# Substitutions in a nanobody against ribonuclease P protein component 1

The target, ribonuclease P protein component 1: MNKDKIIEFLRGEFIGEKVEIIDSTNRDLINIKGRIIDETKNMFELETDKGIKKVQKKICKFKFLNEKIIIDGKIINYRPEDRLIKKFKDW

The starting nanobody (VHH): QLQLVESGGGLVQAGGSMRLSCAASGTSSIYYAGWHRQAPGKQRELVAKIYSSYTSYDDSVKGRFTISRDNTKNTVYLQMNSLKVEDTAVYYCAARSESNLRPLYWGQGTQVTVSS

Structure prediction before any mutation:
Amino acid sequence: MNKDKIIEFLRGEFIGEKVEIIDSTNRDLINIKGRIIDETKNMFELETDKGIKKVQKKICKFKFLNEKIIIDGKIINYRPEDRLIKKFKDW
Amino acid sequence: QLQLVESGGGLVQAGGSMRLSCAASGTSSIYYAGWHRQAPGKQRELVAKIYSSYTSYDDSVKGRFTISRDNTKNTVYLQMNSLKVEDTAVYYCAARSESNLRPLYWGQGTQVTVSS
Repeated sequence: MNKDKIIEFLRGEFIGEKVEIIDSTNRDLINIKGRIIDETKNMFELETDKGIKKVQKKICKFKFLNEKIIIDGKIINYRPEDRLIKKFKDW
Repeated sequence: QLQLVESGGGLVQAGGSMRLSCAASGTSSIYYAGWHRQAPGKQRELVAKIYSSYTSYDDSVKGRFTISRDNTKNTVYLQMNSLKVEDTAVYYCAARSESNLRPLYWGQGTQVTVSS
């Protein structure tokens, strides 16, 4: 996925996306897989095979499984309605 | 303040085609739209989404399904080709409006049944 497509993806709705937590300062979160069923500024709510988990975006790196990209949760730590109109820059 | 009505579902033979429609009322335009589906005993899953010039599809439907929109009718479509029994589900439209991005609105769903 090229950079312009990644930026377009980041400005989109995340509800329903499949993710894996590949890194976190909370080691108990690493390797959790789930679907995003809710989003707030600071949190994703993930539906996993072992139940629903709320995870902090800013302490995790997420692999979006369908898009095959890794996103640092810090860069998406916004309310969904704010993220949809955000301009992402490479600086 | 966005109301979504899905239509076009029904019974279809495997290998067949079907087009779903999601008509939006109560706003002048849709910003984001997505189709989700839920099969019996399974979790609801994202199938396709569209906003601005961006479209994406779940791997299970890529190359078979096409999401599109008609801004003059404030309507979103899902063209489903080469249907498989595994595509059997209730299909839901989800949307955010340009006038109020905060809530994600959901339709009531339309049943798609693919018979072998």

The site on the target runs from a helix bearing Glu8, Phe9 and Arg11, through a loop with Gly12, Glu13 and Ile15, into a strand with Glu17 and Lys18. It also takes in Arg35, Glu47, the stretch from Asn66 to Lys68, and a helical patch containing Glu81, Leu84 and Ile85. Numbering is sequential along each chain and follows no antibody scheme.

All structures and effects on binding described here come from computation, and none is measured. Each variant is compared with the current lead, the best design up to that point.

## Threonine in place of Ser56

What does threonine in place of Ser56 do in the binder's CDR2? The predicted effect is negative, and the starting design remains the current lead. Serine only grazes the target's Glu67. Threonine keeps a hydroxyl and adds a methyl group, but this variant cannot be placed reliably on the target, so its contacts offer no explanation.

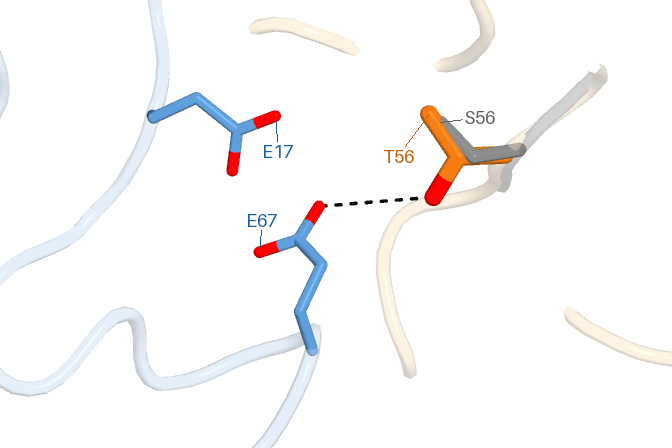
Threonine (orange) in place of the binder's Ser56 (gray), with target residues Glu17 and Glu67 in blue. Only one of the repeated predictions is pictured each time, with dashes for its possible hydrogen bonds; a bond that most other predictions lack is treated as absent in the text.

## Histidine in place of Tyr32

How does histidine in place of Tyr32 fare in CDR1? Predicted binding is stronger, and this variant becomes the current lead. Tyrosine rests against the target's Glu13, whereas histidine hydrogen-bonds to the backbone of the target's Arg11 and fits against Gly12, Glu13 and Leu84. The smaller, polar ring seems well suited to a loop with accessible backbone. Among other changes, binder Tyr31 moves from target Leu84 to Ile85, and binder Ser56 gains a hydrogen bond to target Glu67.

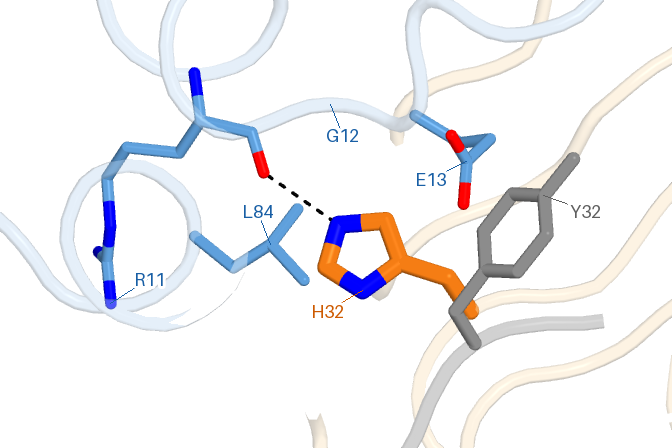
Histidine in place of Tyr32, with the target's Arg11, Gly12, Glu13 and Leu84.

## Aspartate in place of Ser53

What follows from aspartate in place of Ser53 in CDR2? The predicted effect is positive, and Asp53 is carried forward with His32. Serine only brushes the target's Glu8, and aspartate has no lasting partner, so direct contacts do not explain the gain. Elsewhere, binder Leu101 picks up contact with target Ile85.

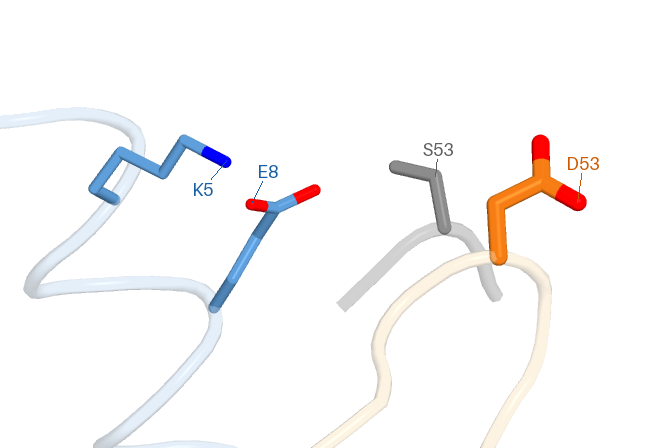
Aspartate in place of Ser53, with the target's Lys5 and Glu8.

## Alanine in place of His32

What happens with alanine in place of the binder's His32? Predicted binding is weaker, so histidine stays. Alanine gives up the hydrogen bond to the target's Arg11 backbone and the packing against Gly12, Glu13 and Leu84. The binder's Tyr31 and Tyr51 rearrange their contacts, apparently without making up for the missing ring.

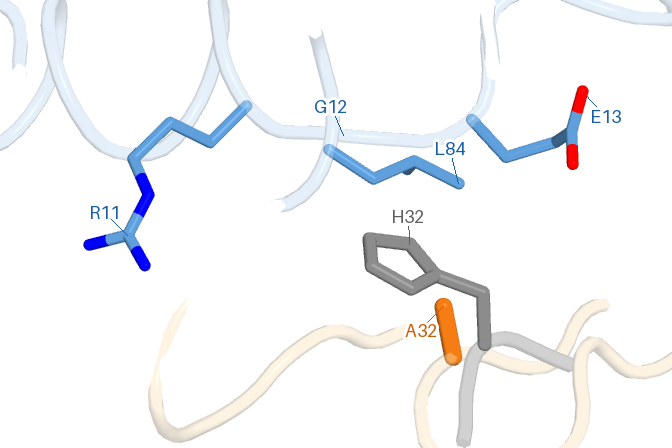
Alanine in place of His32, with the target's Arg11, Gly12, Glu13 and Leu84.

## Phenylalanine in place of Leu104

How does the interface respond to phenylalanine in place of Leu104 in CDR3? The predicted effect is strongly negative, and leucine is retained. Leucine makes a hydrophobic contact with the target's Ile15. Phenylalanine lies instead against target Gly12 and Glu13, and binder His32 loses its packing on those same residues. The larger ring probably competes with histidine for this loop.

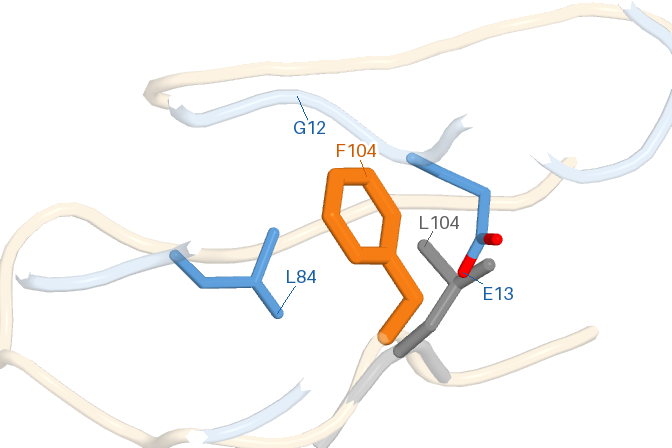
Phenylalanine in place of Leu104, with the old binder laid onto the new pose beside the target's Gly12, Glu13 and Leu84.

## Tyrosine in place of His32

What does tyrosine in place of His32 do now that the binder carries Asp53? Predicted binding is much weaker, and the reversal is dropped. Tyrosine again touches only the target's Glu13, without the bond to Arg11 or the packing on Gly12 and Leu84. The hydrogen bond from binder Ser56 to target Glu67 also disappears.

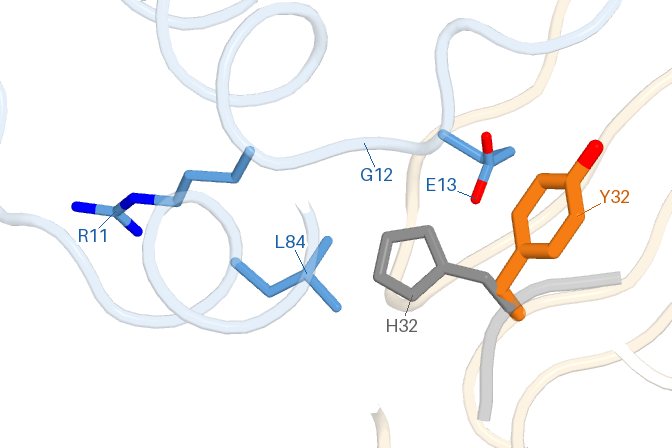
Tyrosine in place of His32, with the target's Arg11, Gly12, Glu13 and Leu84.

## Phenylalanine in place of His32

How does phenylalanine in place of the binder's His32 compare? Its predicted effect is strongly negative, leaving the current lead unchanged. Phenylalanine still lies against the target's Gly12, Glu13 and Leu84, but its ring cannot hydrogen-bond to the Arg11 backbone. This suggests that packing alone is insufficient, although the binder's Tyr31 and Leu101 also lose contact with target Ile85.

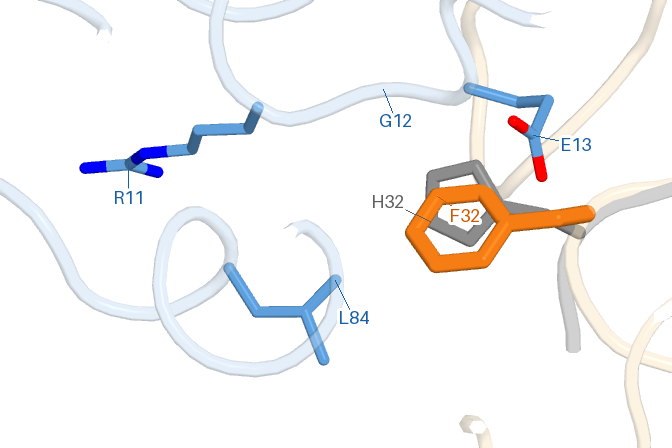
Phenylalanine in place of His32, with the target's Arg11, Gly12, Glu13 and Leu84.

## Threonine in place of Tyr31

What comes of threonine in place of Tyr31 in CDR1? Predicted binding is stronger, and Thr31 joins His32 and Asp53 in the current lead. Tyrosine leans on the target's Ile85, while threonine makes no persistent contact. Binder Tyr51 gains a hydrogen bond to target Arg11, and binder His32 loses its packing on target Glu13. A smaller side chain may let its neighbours settle more favourably, so the benefit is probably indirect.

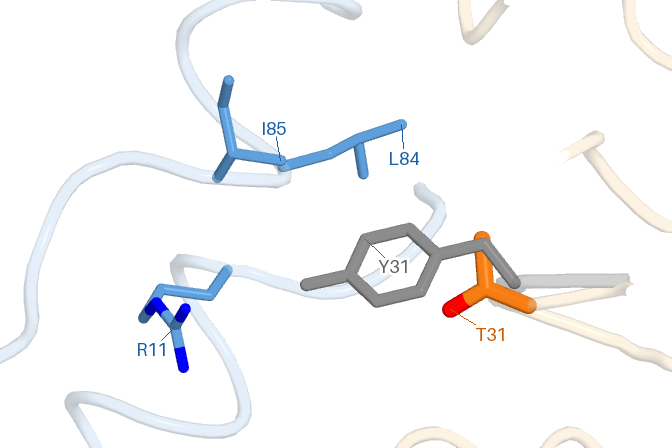
Threonine in place of Tyr31, with the target's Arg11, Leu84 and Ile85.

## Alanine in place of His32, revisited

With Thr31 next door, what does alanine in place of the binder's His32 do? The predicted effect is again negative, and histidine is kept. Alanine only skims the target's Glu13 and Leu84 and forms no bond to Arg11. The binder's Tyr51 and Tyr54 find new hydrogen bonds, to target Leu84 and Glu8 respectively, but these do not appear to compensate.

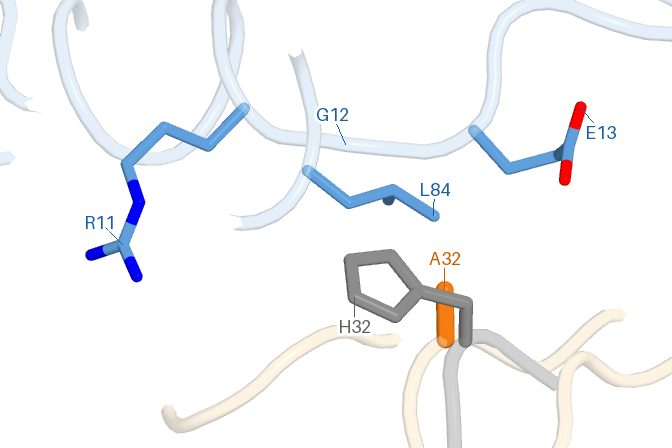
Alanine in place of His32, beside target residues Arg11, Gly12, Glu13 and Leu84.

## Phenylalanine in place of Tyr54

What is the effect of phenylalanine in place of Tyr54 in CDR2? Predicted binding is much weaker, so tyrosine stays. Tyrosine sits against the target's Glu8 and Phe9, while phenylalanine contacts Asp4, Lys5 and Glu8, nearer the N-terminus. Binder His32 switches its hydrogen bond from the backbone of target Arg11 to that of Glu8, and leaves Gly12 and Leu84. This wider rearrangement may matter more than the missing hydroxyl itself.

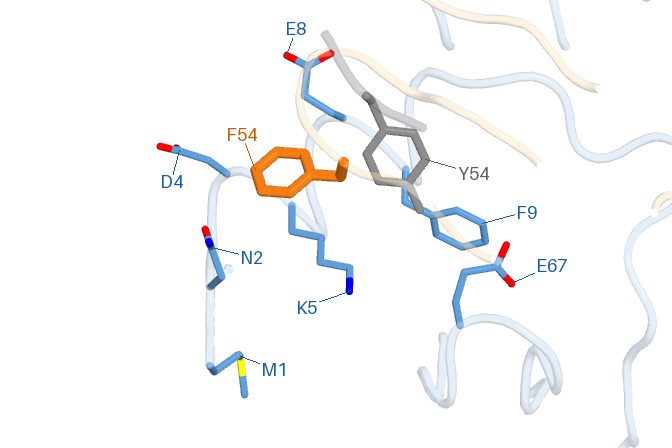
Phenylalanine in place of Tyr54, with target residues including Asp4, Lys5, Glu8 and Phe9.

## Tyrosine in place of His32, revisited

How does tyrosine in place of His32 fare beside the binder's Thr31? The predicted effect is strongly negative, and the current lead stands. Contact with the target's Glu13 replaces the bond to Arg11 and the packing on Gly12 and Leu84. Even with a smaller neighbour, tyrosine seems unable to put its hydroxyl where histidine puts a ring nitrogen.

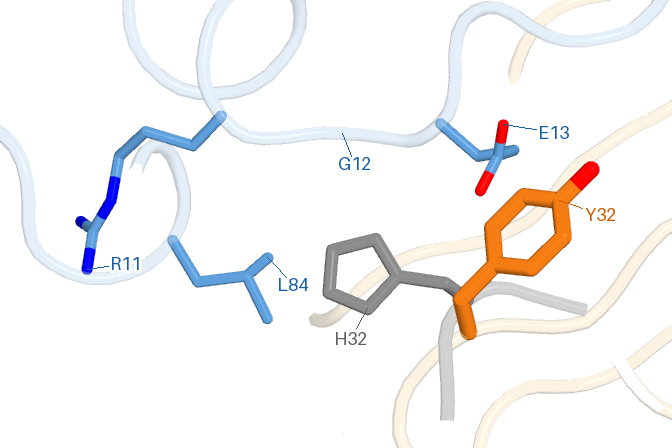
Tyrosine in place of His32, beside target residues Arg11, Gly12, Glu13 and Leu84.

## Phenylalanine in place of His32, revisited

And what about phenylalanine in place of His32 in the same binder? Much weaker predicted binding rules it out. The ring preserves the packing on the target's Gly12 and Leu84 but lacks the bond to the Arg11 backbone. Elsewhere, only the contact between binder Leu101 and target Ile85 is lost. With so little else changing, this variant points most clearly to the value of histidine's hydrogen bond.

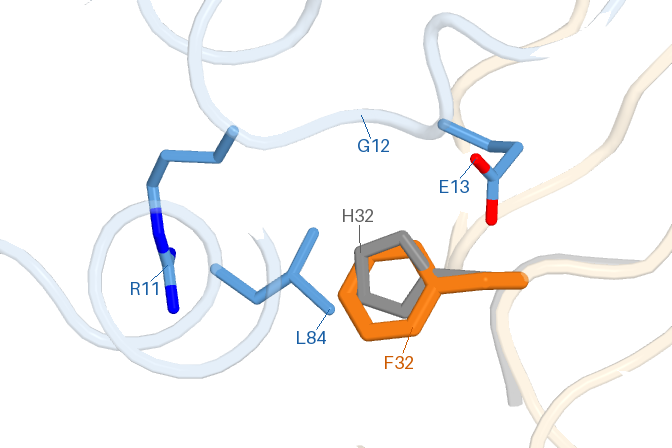
Phenylalanine in place of His32, beside target residues Arg11, Gly12, Glu13 and Leu84.

## Tyrosine in place of Leu104

What does tyrosine in place of Leu104 bring to CDR3? Its predicted effect is strongly negative, and leucine remains. Like phenylalanine, tyrosine leaves the target's Ile15 for Gly12 and Glu13, here adding a hydrogen bond to the Glu13 backbone. The binder shifts, and its His32 loses the bond to target Arg11 and the contact with Leu84. Both aromatic substitutions thus appear to disturb histidine's fit.

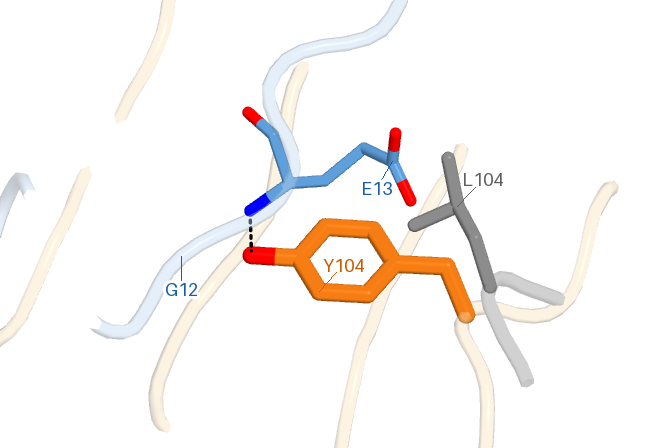
Tyrosine in place of Leu104, with the old binder laid onto the new pose beside the target's Gly12 and Glu13.

## Isoleucine in place of Leu101

How does isoleucine in place of Leu101, also in CDR3, turn out? Predicted binding is weaker, and the substitution is set aside. Leucine reaches the target's Glu81 and Ile85, whereas isoleucine meets Glu81 and Leu84. The side chains are equal in size, so branching closer to the backbone probably suits this helical patch less well.

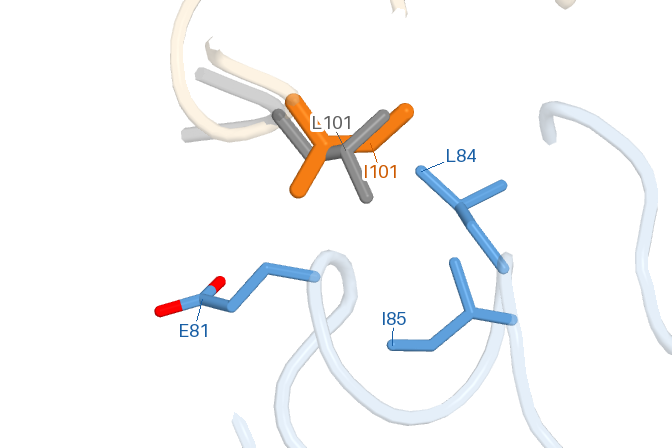
Isoleucine in place of Leu101, with the target's Glu81, Leu84 and Ile85.

## Valine in place of His32

What results from valine in place of the binder's His32? The predicted effect is strongly negative, so histidine holds its place. Valine touches the target's Glu13 but gives up Gly12, Leu84 and the bond to Arg11. Alanine also lacks that bond and costs less, which suggests an added penalty for bulk that does not supply it.

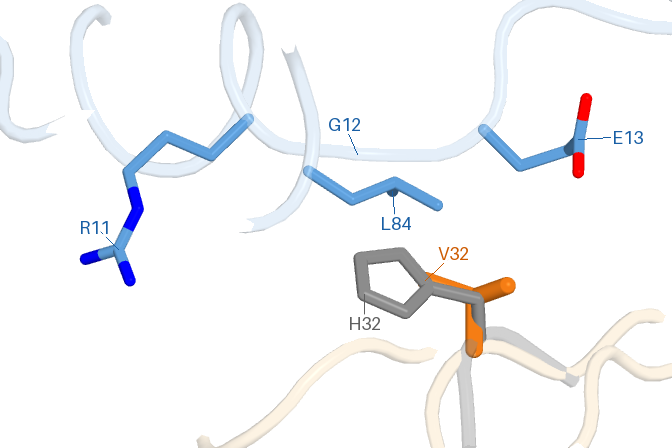
Valine in place of His32, with the target's Arg11, Gly12, Glu13 and Leu84.

## Arginine in place of Asp58

What happens when arginine in place of Asp58 reverses a charge in CDR2? Predicted binding is essentially unchanged, and the current lead keeps aspartate. Aspartate forms a salt bridge with the target's Lys18 and both hydrogen-bonds to and rests against Asn66. Arginine scarcely reaches target Asn66, and binder Asp59 loses its backbone hydrogen bond to that residue. The contacts do not explain why these losses cost so little.

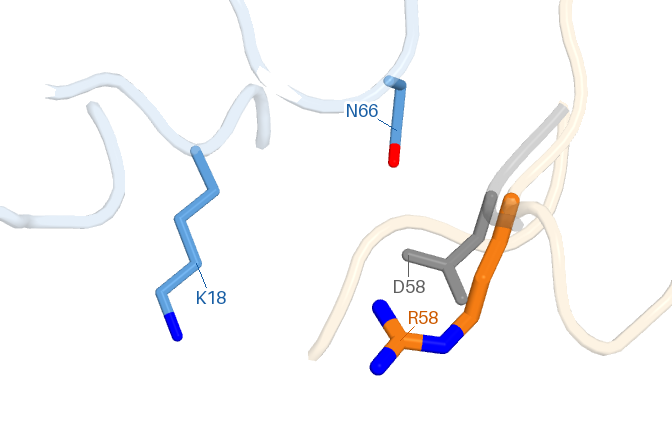
Arginine in place of Asp58, with the target's Lys18 and Asn66.

## Leucine in place of Tyr54

How does leucine in place of the binder's Tyr54 fare? The predicted effect is about neutral, and tyrosine is retained. Leucine covers the target's Glu8 and Phe9, as tyrosine does. Binder Asp53 gains a salt bridge with target Lys5 but also comes close to the like-charged Glu8. Since leucine has neither ring nor hydroxyl, what seems to count here is where the side chain sits.

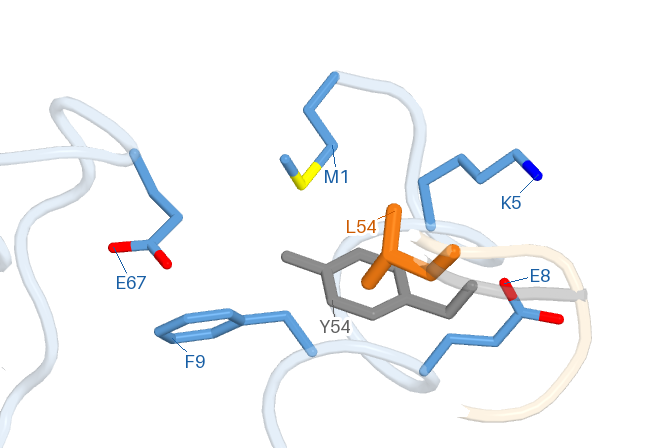
Leucine in place of Tyr54, with target residues including Lys5, Glu8 and Phe9.

## The resulting design

The best design overall has threonine in place of Tyr31, histidine in place of Tyr32 and aspartate in place of Ser53. Its predicted binding is much stronger than that of the starting nanobody, and its interface is modelled with confidence.

Its sequence: QLQLVESGGGLVQAGGSMRLSCAASGTSSITHAGWHRQAPGKQRELVAKIYSDYTSYDDSVKGRFTISRDNTKNTVYLQMNSLKVEDTAVYYCAARSESNLRPLYWGQGTQVTVSS

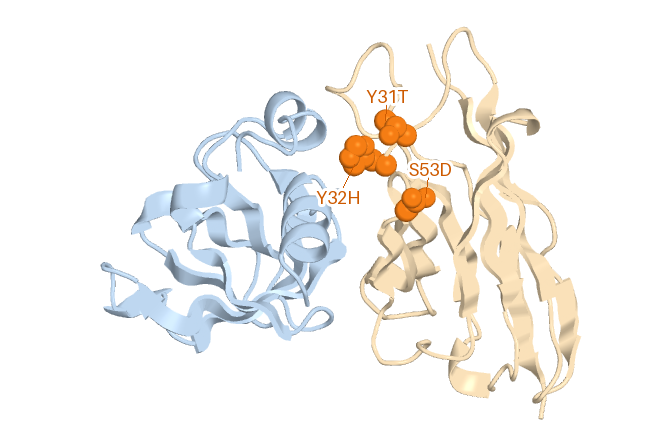
The whole final complex, with the target in pale blue, the binder in pale orange and the side chains that differ from the start as orange spheres.

## What this target wants from a binder

The predictions most clearly favor histidine at binder position 32, where it bonds to the target's Arg11 backbone and fits against Gly12 and Leu84. They favor leucine at binder positions 101 and 104, facing target Ile85 and Ile15 respectively. At position 54, tyrosine and leucine serve about equally against target Glu8 and Phe9. The binder's small Thr31 and acidic Asp53 are preferred to the starting residues, though neither holds a steady contact.

The modelled interface also includes binder Tyr51 bonding to target Arg11, and salt bridges from binder Lys49 and Arg96 to target Glu17 and Glu13. No variant tests these positions, and the neutral result at binder Asp58 warns against assuming that every salt bridge is essential.

The predictions disfavor alanine and especially valine, phenylalanine or tyrosine at binder position 32, along with phenylalanine at 54, isoleucine at 101, and phenylalanine or tyrosine at 104. Above all, they favor leaving the binder's His32 seated against the target's Arg11 and Gly12.